The surface that the binder covered was the edge and adjoining face of a β-sheet, together with the loops on either side. It belonged to a DOMON-like domain-containing protein from Alphaproteobacteria, and the binder was an 86-residue minibinder. All structures and outcomes described here were predicted by computation, and none was measured in an experiment.

Target sequence: MTLRLPLLPHPDTPCAAVRTIEVELTQLGARRFALRYVVSGNIEAIEMPRHTAGASRADELWRHTCFEAFLRVGERRSYHEFNFAPSGEWNAYRLADYRQGMVREPCAEAPDITTISGGAVRPEEPPLLVLTATIDLERTLLPTDSPWHIGLSAIIEERNGTRSYWALKHPPGEPDFHHPDCFHLELPAARPV

Starting binder sequence: MSEYKVRYKGYTITASPPEDGVRHPGKVKIVLSRPDGEIEAVRIIPVEDLVPAEAALTFEERLRIQRRIEERLVEEAERLKAEMAR

Backbone model:
Amino acid sequence: MTLRLPLLPHPDTPCAAVRTIEVELTQLGARRFALRYVVSGNIEAIEMPRHTAGASRADELWRHTCFEAFLRVGERRSYHEFNFAPSGEWNAYRLADYRQGMVREPCAEAPDITTISGGAVRPEEPPLLVLTATIDLERTLLPTDSPWHIGLSAIIEERNGTRSYWALKHPPGEPDFHHPDCFHLELPAARPV
Amino acid sequence: MSEYKVRYKGYTITASPPEDGVRHPGKVKIVLSRPDGEIEAVRIIPVEDLVPAEAALTFEERLRIQRRIEERLVEEAERLKAEMAR
């Protein structure tokens, strides 16, 4: 089953360039998800990487245009954060609690990032920027009989230096994708007992 | 016709109208570039081999067509890489 969910811009960081961001999520296995971030608007105004870096892990990808997914299983306080950059760079972290104990997740597979831009067949249609990635945590010991709580977000850096923060849900105050309220999507357990 | 650009496994694949559209009616130019920007292969193919003929009347249909174009560009890139290896 494929879900399609809009991301909302944070009210403190409006974005004139991007009209909409939608994320398609498909569960491929107990701990595997396919993600497709679809950005519509003035794509030429988005700061894009000058070089492709392949599937390298990198830190601080959130300083530039970056697509993110946060995953928590059941009632656990721990969670995972995935970062996907249009360059093909990525990372996966696990955190012990809200913004605490962040370490790289060694059992995450490379997300196989593909980015496509363009596609305006008719001149009146805005172009699209689409990033696809796969989350694969099958090598972890995460339980499969508990629901998933998932946050989906994006950071859009424009060429003029402006940043906007997009998420399924924003807590009150400044942008904070780690906030428990941002884990707004609930998926049933892959293998309920 | 606008340009399609795909970033895939470090490669960049672009599809655009050929420079001489009068000599290449109904064609698209595919350029496969390596991560360092060096052009690895160039191919001119019929537009129907890349762009599905079906109409895109809704946003969902447009997304479906763009996904198929992405898949075809990746397939063409893999084909070109295999041809270069022979």
């Amino acid at each position: 089953m494929t879900l399609r969910l809009p991301l909302l811009p944070h009210p403190d960081t409006p974005c004139a360039a991007v009209r909409t961001i939608e994320v398609e999520l498909t569960q491929l296995g107990a701990r595997r998800f396919a993600l497709r971030y679809v950005v519509s608007g003035n794509i030429e105004a988005i700061e894009m990487p000058r070089h492709t870096a392949g599937a390298s892990r990198a830190d601080e990808l959130w300083r530039h245009t970056c697509f993110e997914a946060f995953l928590r299983v059941g009632e656990r306080r721990s969670y995972h954060e995935f970062n996907f950059a249009p360059s093909g760079e990525w990372n996966a972290y696990r955190l012990a609690d809200y913004r605490q104990g962040m370490v790289r997740e060694p059992c995450a597979e490379a997300p196989d990032i593909t980015t496509i831009s363009g596609g305006a067949v008719r001149p009146e249609e805005p172009p699209l920027l689409v990033l696809t990635a796969t989350i694969d945590l099958e090598r972890t010991l995460l339980p499969t009989d508990s629901p998933w709580h998932i946050g989906l977000s994006a950071i859009i850096e424009e060429r003029n230096g402006t940043r906007s923060y997009w998420a399924l849900k924003h807590p009150p105050g400044e942008p904070d994708f780690h906030h428990p309220d941002c884990f707004h999507l609930e998926l049933p357990a892959a293998r309920p007992v | 016709m606008s340009e399609y650009k795909v970033r895939y496994k470090g490669y960049t694949i672009t599809a655009s109208p050929p420079e001489d559209g009068v000599r290449h009616p109904g064609k698209v130019k595919i350029v496969l570039s390596r991560p360092d920007g060096e052009i690895e292969a160039v191919r001119i193919i019929p537009v129907e081999d890349l762009v599905p003929a079906e109409a895109a009347l809704t946003f969902e249909e447009r997304l479906r067509i763009q996904r198929r174009i992405e898949e075809r560009l990746v397939e063409e890139a893999e084909r070109l890489k295999a041809e270069m290896a022979r």

In the starting design, the binder's first strand paired with the target's edge strand through backbone hydrogen bonds to T115 and S117. The binder's helix lay across the sheet, where target residues V38, I116 and L128 formed a hydrophobic patch bordered by the charged R4, E24, R36 and E125. Each trial edited the best design so far, called the reference, and was compared with it.

Trial 1 made the edit E60V in the binder's helix, and predicted binding was reduced. The glutamate had rested against target R4 and formed a salt bridge with it. With valine, the binder could not be placed reliably on the target, so there were no new contacts to read. A short, uncharged side chain cannot pair with arginine, which was a plausible reason for the loss.

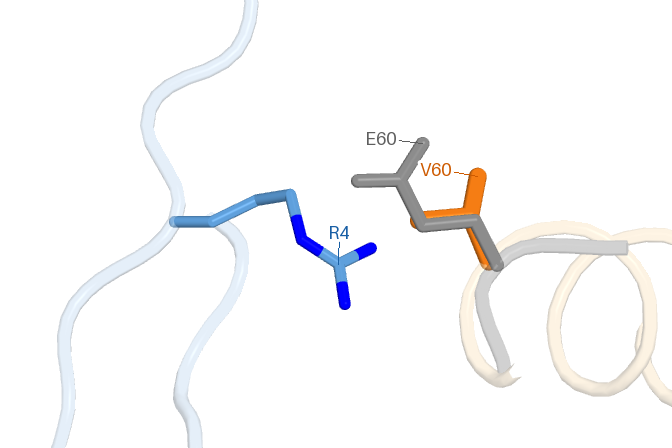
E60V is shown beside target R4, with the old side chain in gray, the new one in orange and the target residue in blue. In every panel, a dashed line is a polar contact in that particular model; the description keeps to bonds found in a majority of the models.

Trial 2 tested L63W, one turn along the helix, and the edit was expected to hurt. Leucine had sat against target V38 in the hydrophobic patch, whereas the tryptophan variant had no trustworthy bound arrangement. The indole ring may have been too large for the space between helix and sheet.

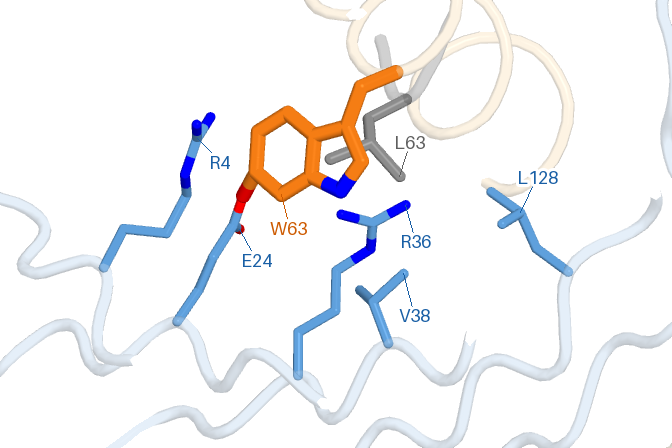
L63W is shown with target R4, E24, R36, V38 and L128.

In trial 3, the helix edit E60F reduced predicted binding. It removed the acidic partner of target R4, and the modelled complex became uncertain. A small and a large hydrophobic residue had now both fared worse here, suggesting that the charge or polarity of glutamate mattered more than its size. The starting design remained the reference.

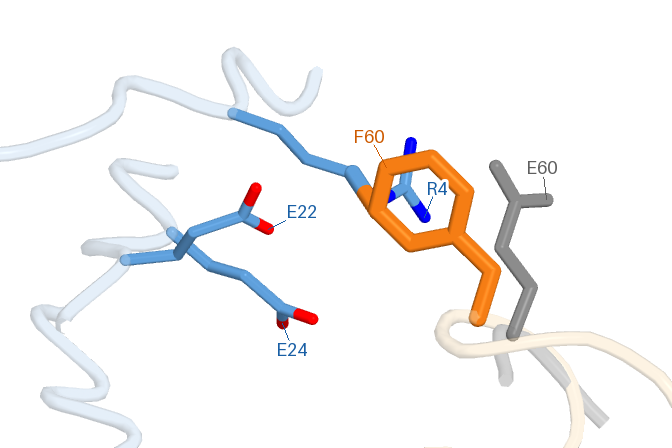
E60F is shown near target R4, E22 and E24.

Trial 4 introduced P35A in a binder loop, and predicted binding was improved. Proline had only grazed target T52, while alanine settled against both H51 and T52. Binder R7 also gained contact with target H51 and a hydrogen bond to the backbone of P86, and binder Y4 gained one to the backbone of target G119. Binder E70 lost its contact with target T114. Removing the rigid proline ring probably let the loop fit more closely against the target. The P35A design became the reference.

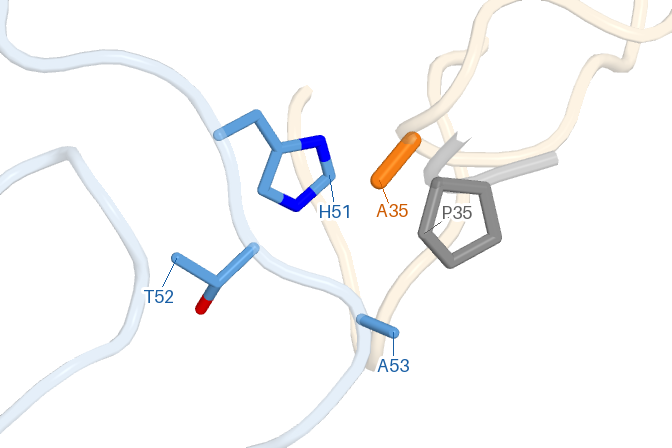
P35A is shown with target H51, T52 and A53.

Trial 5 placed Y4H in the binder's first strand, an edit expected to hurt greatly. Tyrosine had lain against target G119 and hydrogen-bonded to its backbone, and the histidine variant gave no dependable complex. Glycine leaves the main chain exposed for a flat ring to cover, and the smaller, more polar histidine may have covered it poorly.

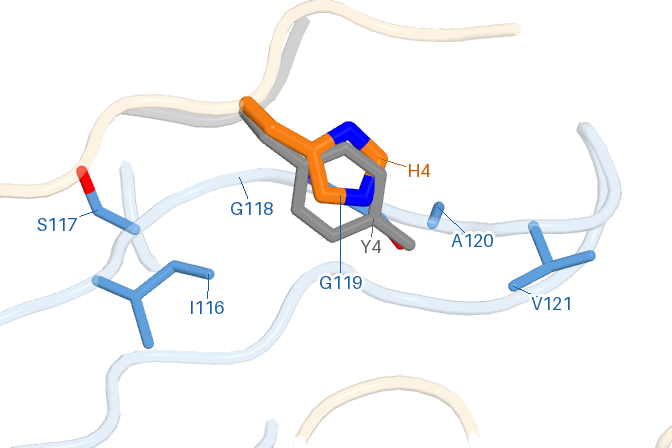
Y4H is shown along target residues I116 to V121.

Trial 6 combined the helix edits L63P and E70K, and predicted binding was sharply reduced. In the reference, L63 had made only glancing contacts with the sheet, while E70 had formed a salt bridge with target R36 and touched I116 and V130. Where the edited binder would sit was unclear. Proline could have disrupted the helix, and lysine could have been repelled by R36, but the trial did not separate these effects.

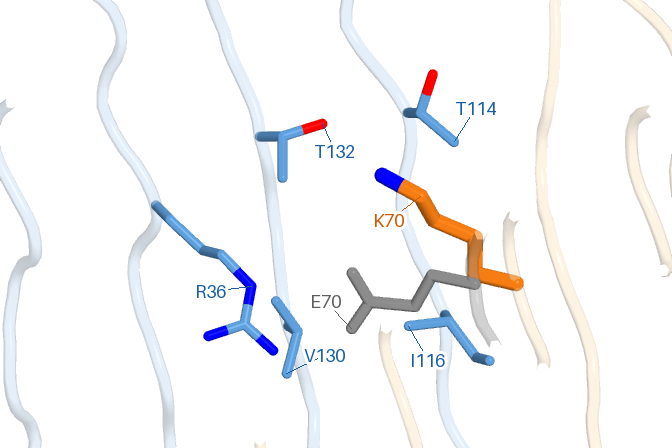
E70K is shown with target R36, T114, I116, V130 and T132.

Trial 7 made G10S in the turn after the binder's first strand, and predicted binding was reduced. Glycine had brushed target H51, T52 and A53, and serine made similarly faint contacts with T52 and G54. Binder R7 lost its packing against target H51 and T115 and its hydrogen bond to P86, although binder E70 regained contact with target T114. Glycine permits backbone angles that other residues resist, so serine may have altered the turn and displaced R7.

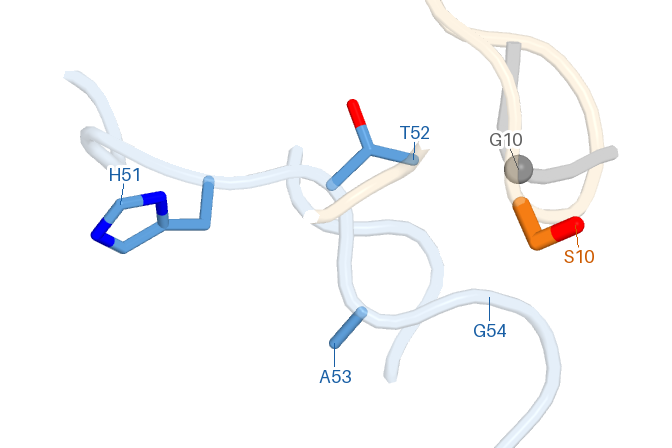
G10S is shown beside target H51, T52, A53 and G54.

Trial 8 paired S2T near the binder's N-terminus with R62I in the helix, a combination expected to hurt badly. Serine had hydrogen-bonded to the backbone of target G119, which threonine merely skimmed. Arginine had formed a salt bridge with target E125 and a hydrogen bond to the backbone of P126, while touching A120 and L128. Isoleucine lay against E125, P126 and L128 but made neither polar interaction. The lost polar contacts probably outweighed a new hydrogen bond from the backbone of binder E54 to target R122, though neither edit could be blamed alone.

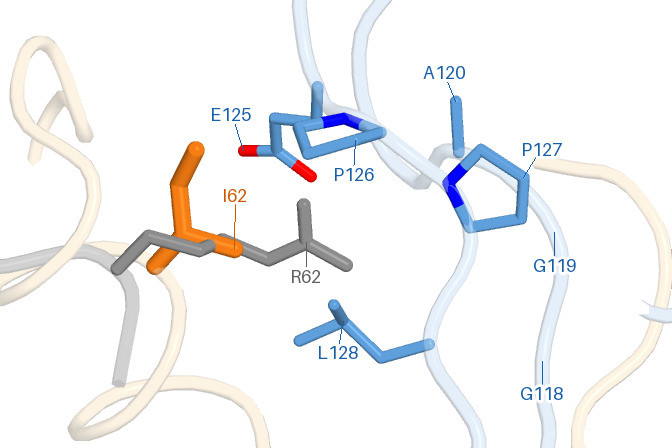
R62I is shown with target G118 to A120 and E125 to L128.

Trial 9 made E3D in the binder's N-terminal segment and Y11Q in its second strand, and predicted binding was greatly reduced. Aspartate, like glutamate, scarcely reached target S117 to G119. Y11 had been in faint contact with target H51, and Q11 hydrogen-bonded to it through its backbone. Hydrogen bonds from binder S2 to target G119 and from binder T12 to target H51 disappeared. These modest shifts did not explain so large a loss.

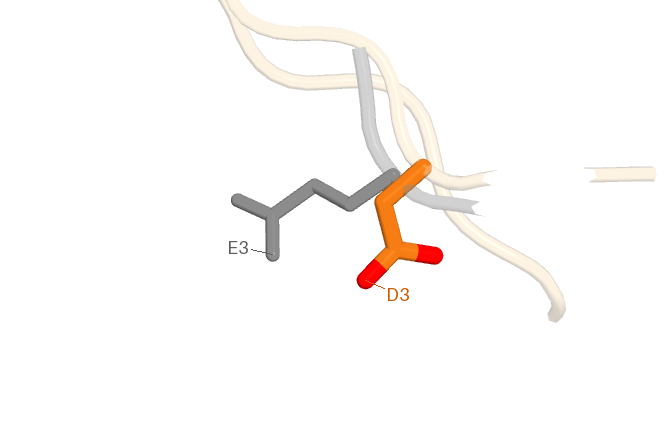
E3D is shown with no target residue close enough to be drawn.

In trial 10, the first-strand edit Y4S strongly reduced predicted binding. It removed the ring and the distant hydroxyl of the residue that had engaged target G119, and no reliable binding mode emerged. Serine also carries a hydroxyl, but has little reach or surface. Together with Y4H, this pointed to a need for the size and shape of tyrosine.

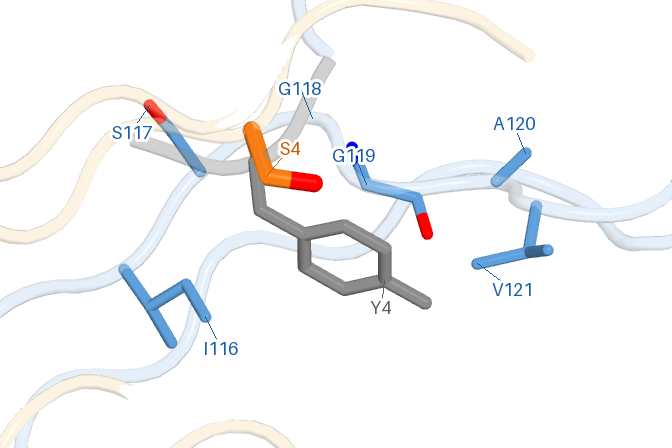
Y4S is shown along target residues I116 to V121.

Trial 11 joined Y8F in the first strand with L73K in the helix, and the pair was expected to hurt severely. Y8 had rested on target T114, while L73 had had no consistent contact with the target. The variant's placement was too doubtful to interpret. The missing hydroxyl may have mattered, or lysine may have disturbed hydrophobic packing within the binder.

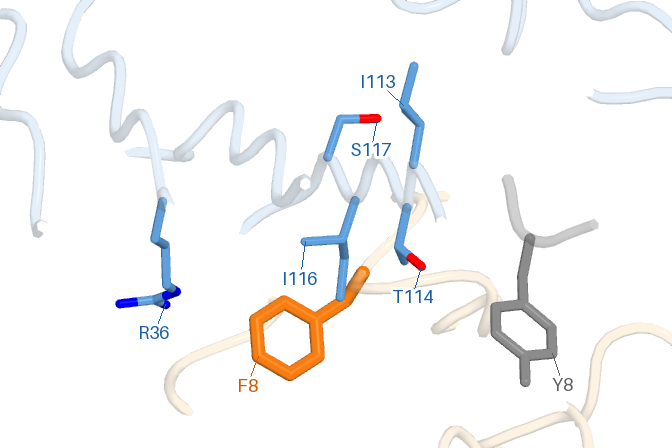
Y8F is shown with target R36, I113, T114, I116 and S117, with the variant laid onto the earlier design's pose.

Trial 12 tested I69L in the helix, and predicted binding was greatly reduced. Isoleucine had made no lasting contact with the target, yet the leucine variant could not be positioned with confidence. The interface contacts offered no explanation. One possibility was that the different branching changed how the helix sat against the rest of the binder.

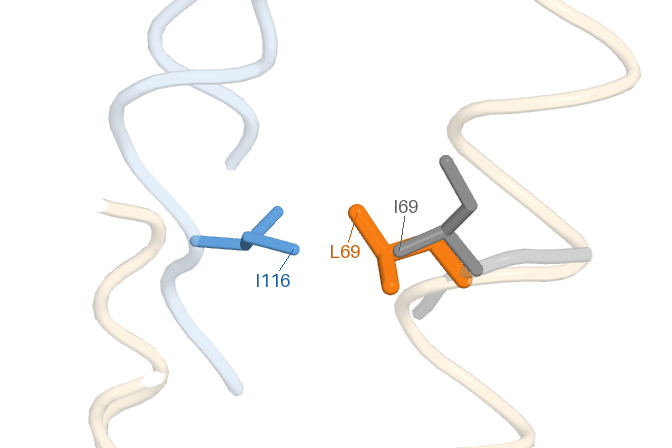
I69L is shown near target I116.

Trial 13 combined Y4Q in the first strand with R62Y in the helix, and predicted binding was reduced. Glutamine kept the hydrogen bond to the backbone of target G119 but lost the packing there. Y62 touched target E125, P126 and L128 and kept the hydrogen bond to P126, without the salt bridge. Elsewhere, binder S2 exchanged its hydrogen bond to target G119 for packing, binder F59 shifted from target L128 to P126, and the backbone of binder E54 bonded to target R122. The retained hydrogen bonds may explain why this loss was milder than in earlier trials at these positions. The reference still carried only P35A.

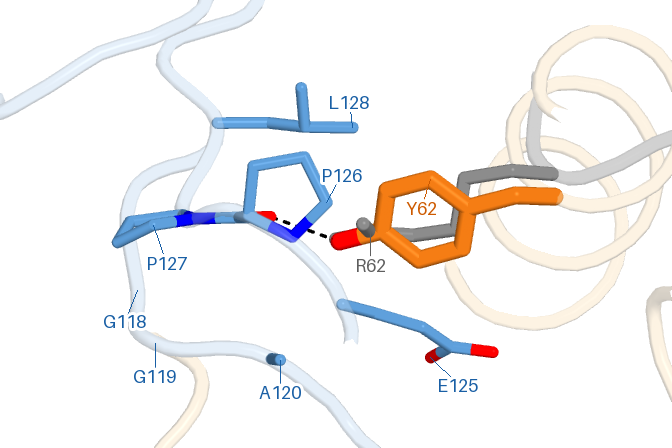
R62Y is shown with target G118 to A120 and E125 to L128.

Trial 14 combined K5E in the first strand with L63V in the helix, and the pair was expected to help. Position 5 kept its backbone pairing with target S117 despite the charge reversal. Valine packed against target V38, where leucine had been making only light contact, and binder F59 gained contact with target S40. A smaller residue may have let the helix seat better, consistent with the result for tryptophan, but neither edit was tested alone. Both were carried into the new reference.

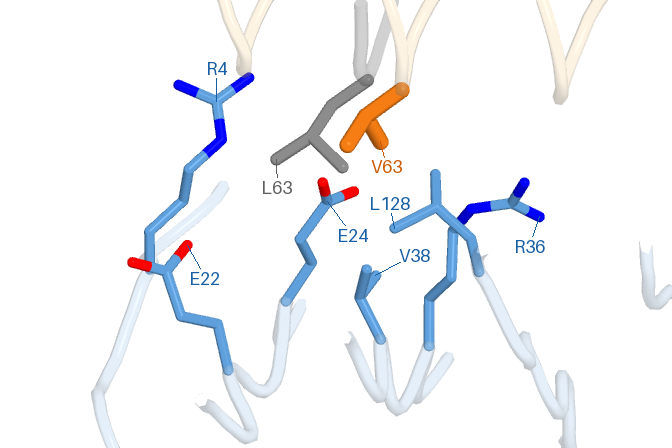
L63V is shown with target R4, E22, E24, R36, V38 and L128.

Trial 15 made Q66M in the helix, and predicted binding was greatly improved. Glutamine had packed only against target L128, whereas methionine also reached I116, S117 and G118. Binder F59 gained contact with target V38, while binder R7 lost its packing against target T115. A flexible, nonpolar side chain probably suited the space between I116 and L128 better than an amide, which is costly to bury without hydrogen-bond partners. Q66M joined the reference.

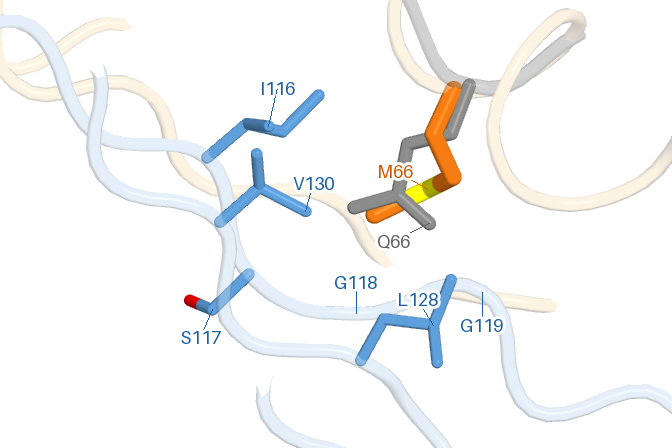
Q66M is shown with target I116 to G119, L128 and V130.

Trial 16 tested E5L in the first strand, and predicted binding was essentially unchanged. Leucine kept the backbone hydrogen bond to target S117, as lysine and glutamate had, suggesting that this position worked mainly through its main chain. The hydrogen bond from binder T12 to target H51 was lost with no evident net cost. The reference kept E5.

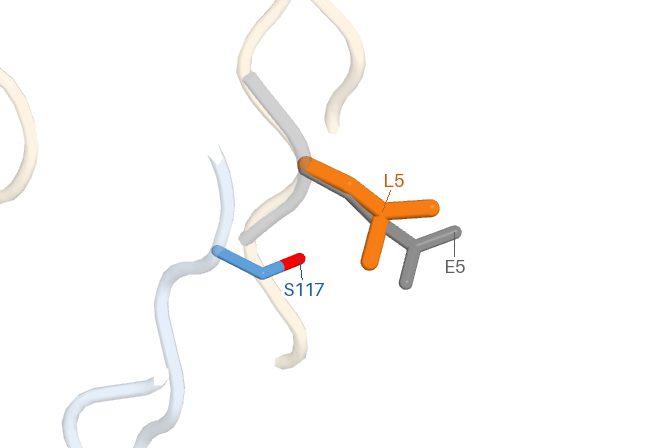
E5L is shown beside target S117.

The best design overall was that of trial 15. It carried K5E, P35A, L63V and Q66M, and its predicted binding was greatly improved over the start, with a confidently modelled interface.

Final binder sequence: MSEYEVRYKGYTITASPPEDGVRHPGKVKIVLSRADGEIEAVRIIPVEDLVPAEAALTFEERVRIMRRIEERLVEEAERLKAEMAR

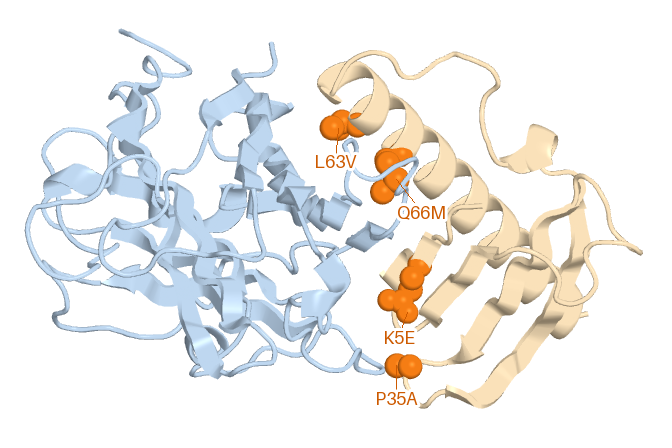
The whole final complex is shown with the target in pale blue, the binder in pale orange and the side chains that differ from the start as orange spheres.

The predictions favored a binder that paired a strand with the target's sheet edge and covered the neighbouring hydrophobic patch with a helix. In the final strand and the segment leading into it, the backbones of binder E3, E5 and R7 bonded to target G119, S117 and T115. Position 5 accepted either glutamate or leucine, whereas position 4 favored tyrosine over the target's glycines. On the helix, the clearest gain came from methionine at 66, between target I116 and L128, alongside F59 and a compact valine at 63 over target V38. Beside target H51 and T52, the binder's loops did best with alanine at 35 and glycine at 10.

Around that core, the predictions favored keeping glutamate at binder position 60, although its salt bridge was not among the final contacts. They also leaned towards keeping R62 and E70, which were changed only in paired edits. They disfavored hydrophobic residues at 60, tryptophan at 63 and smaller polar residues at 4, and, less certainly, proline within the helix. They also argued for caution at binder I69 and possibly L73, since even a conservative edit at a position with no steady target contact was expected to hurt greatly.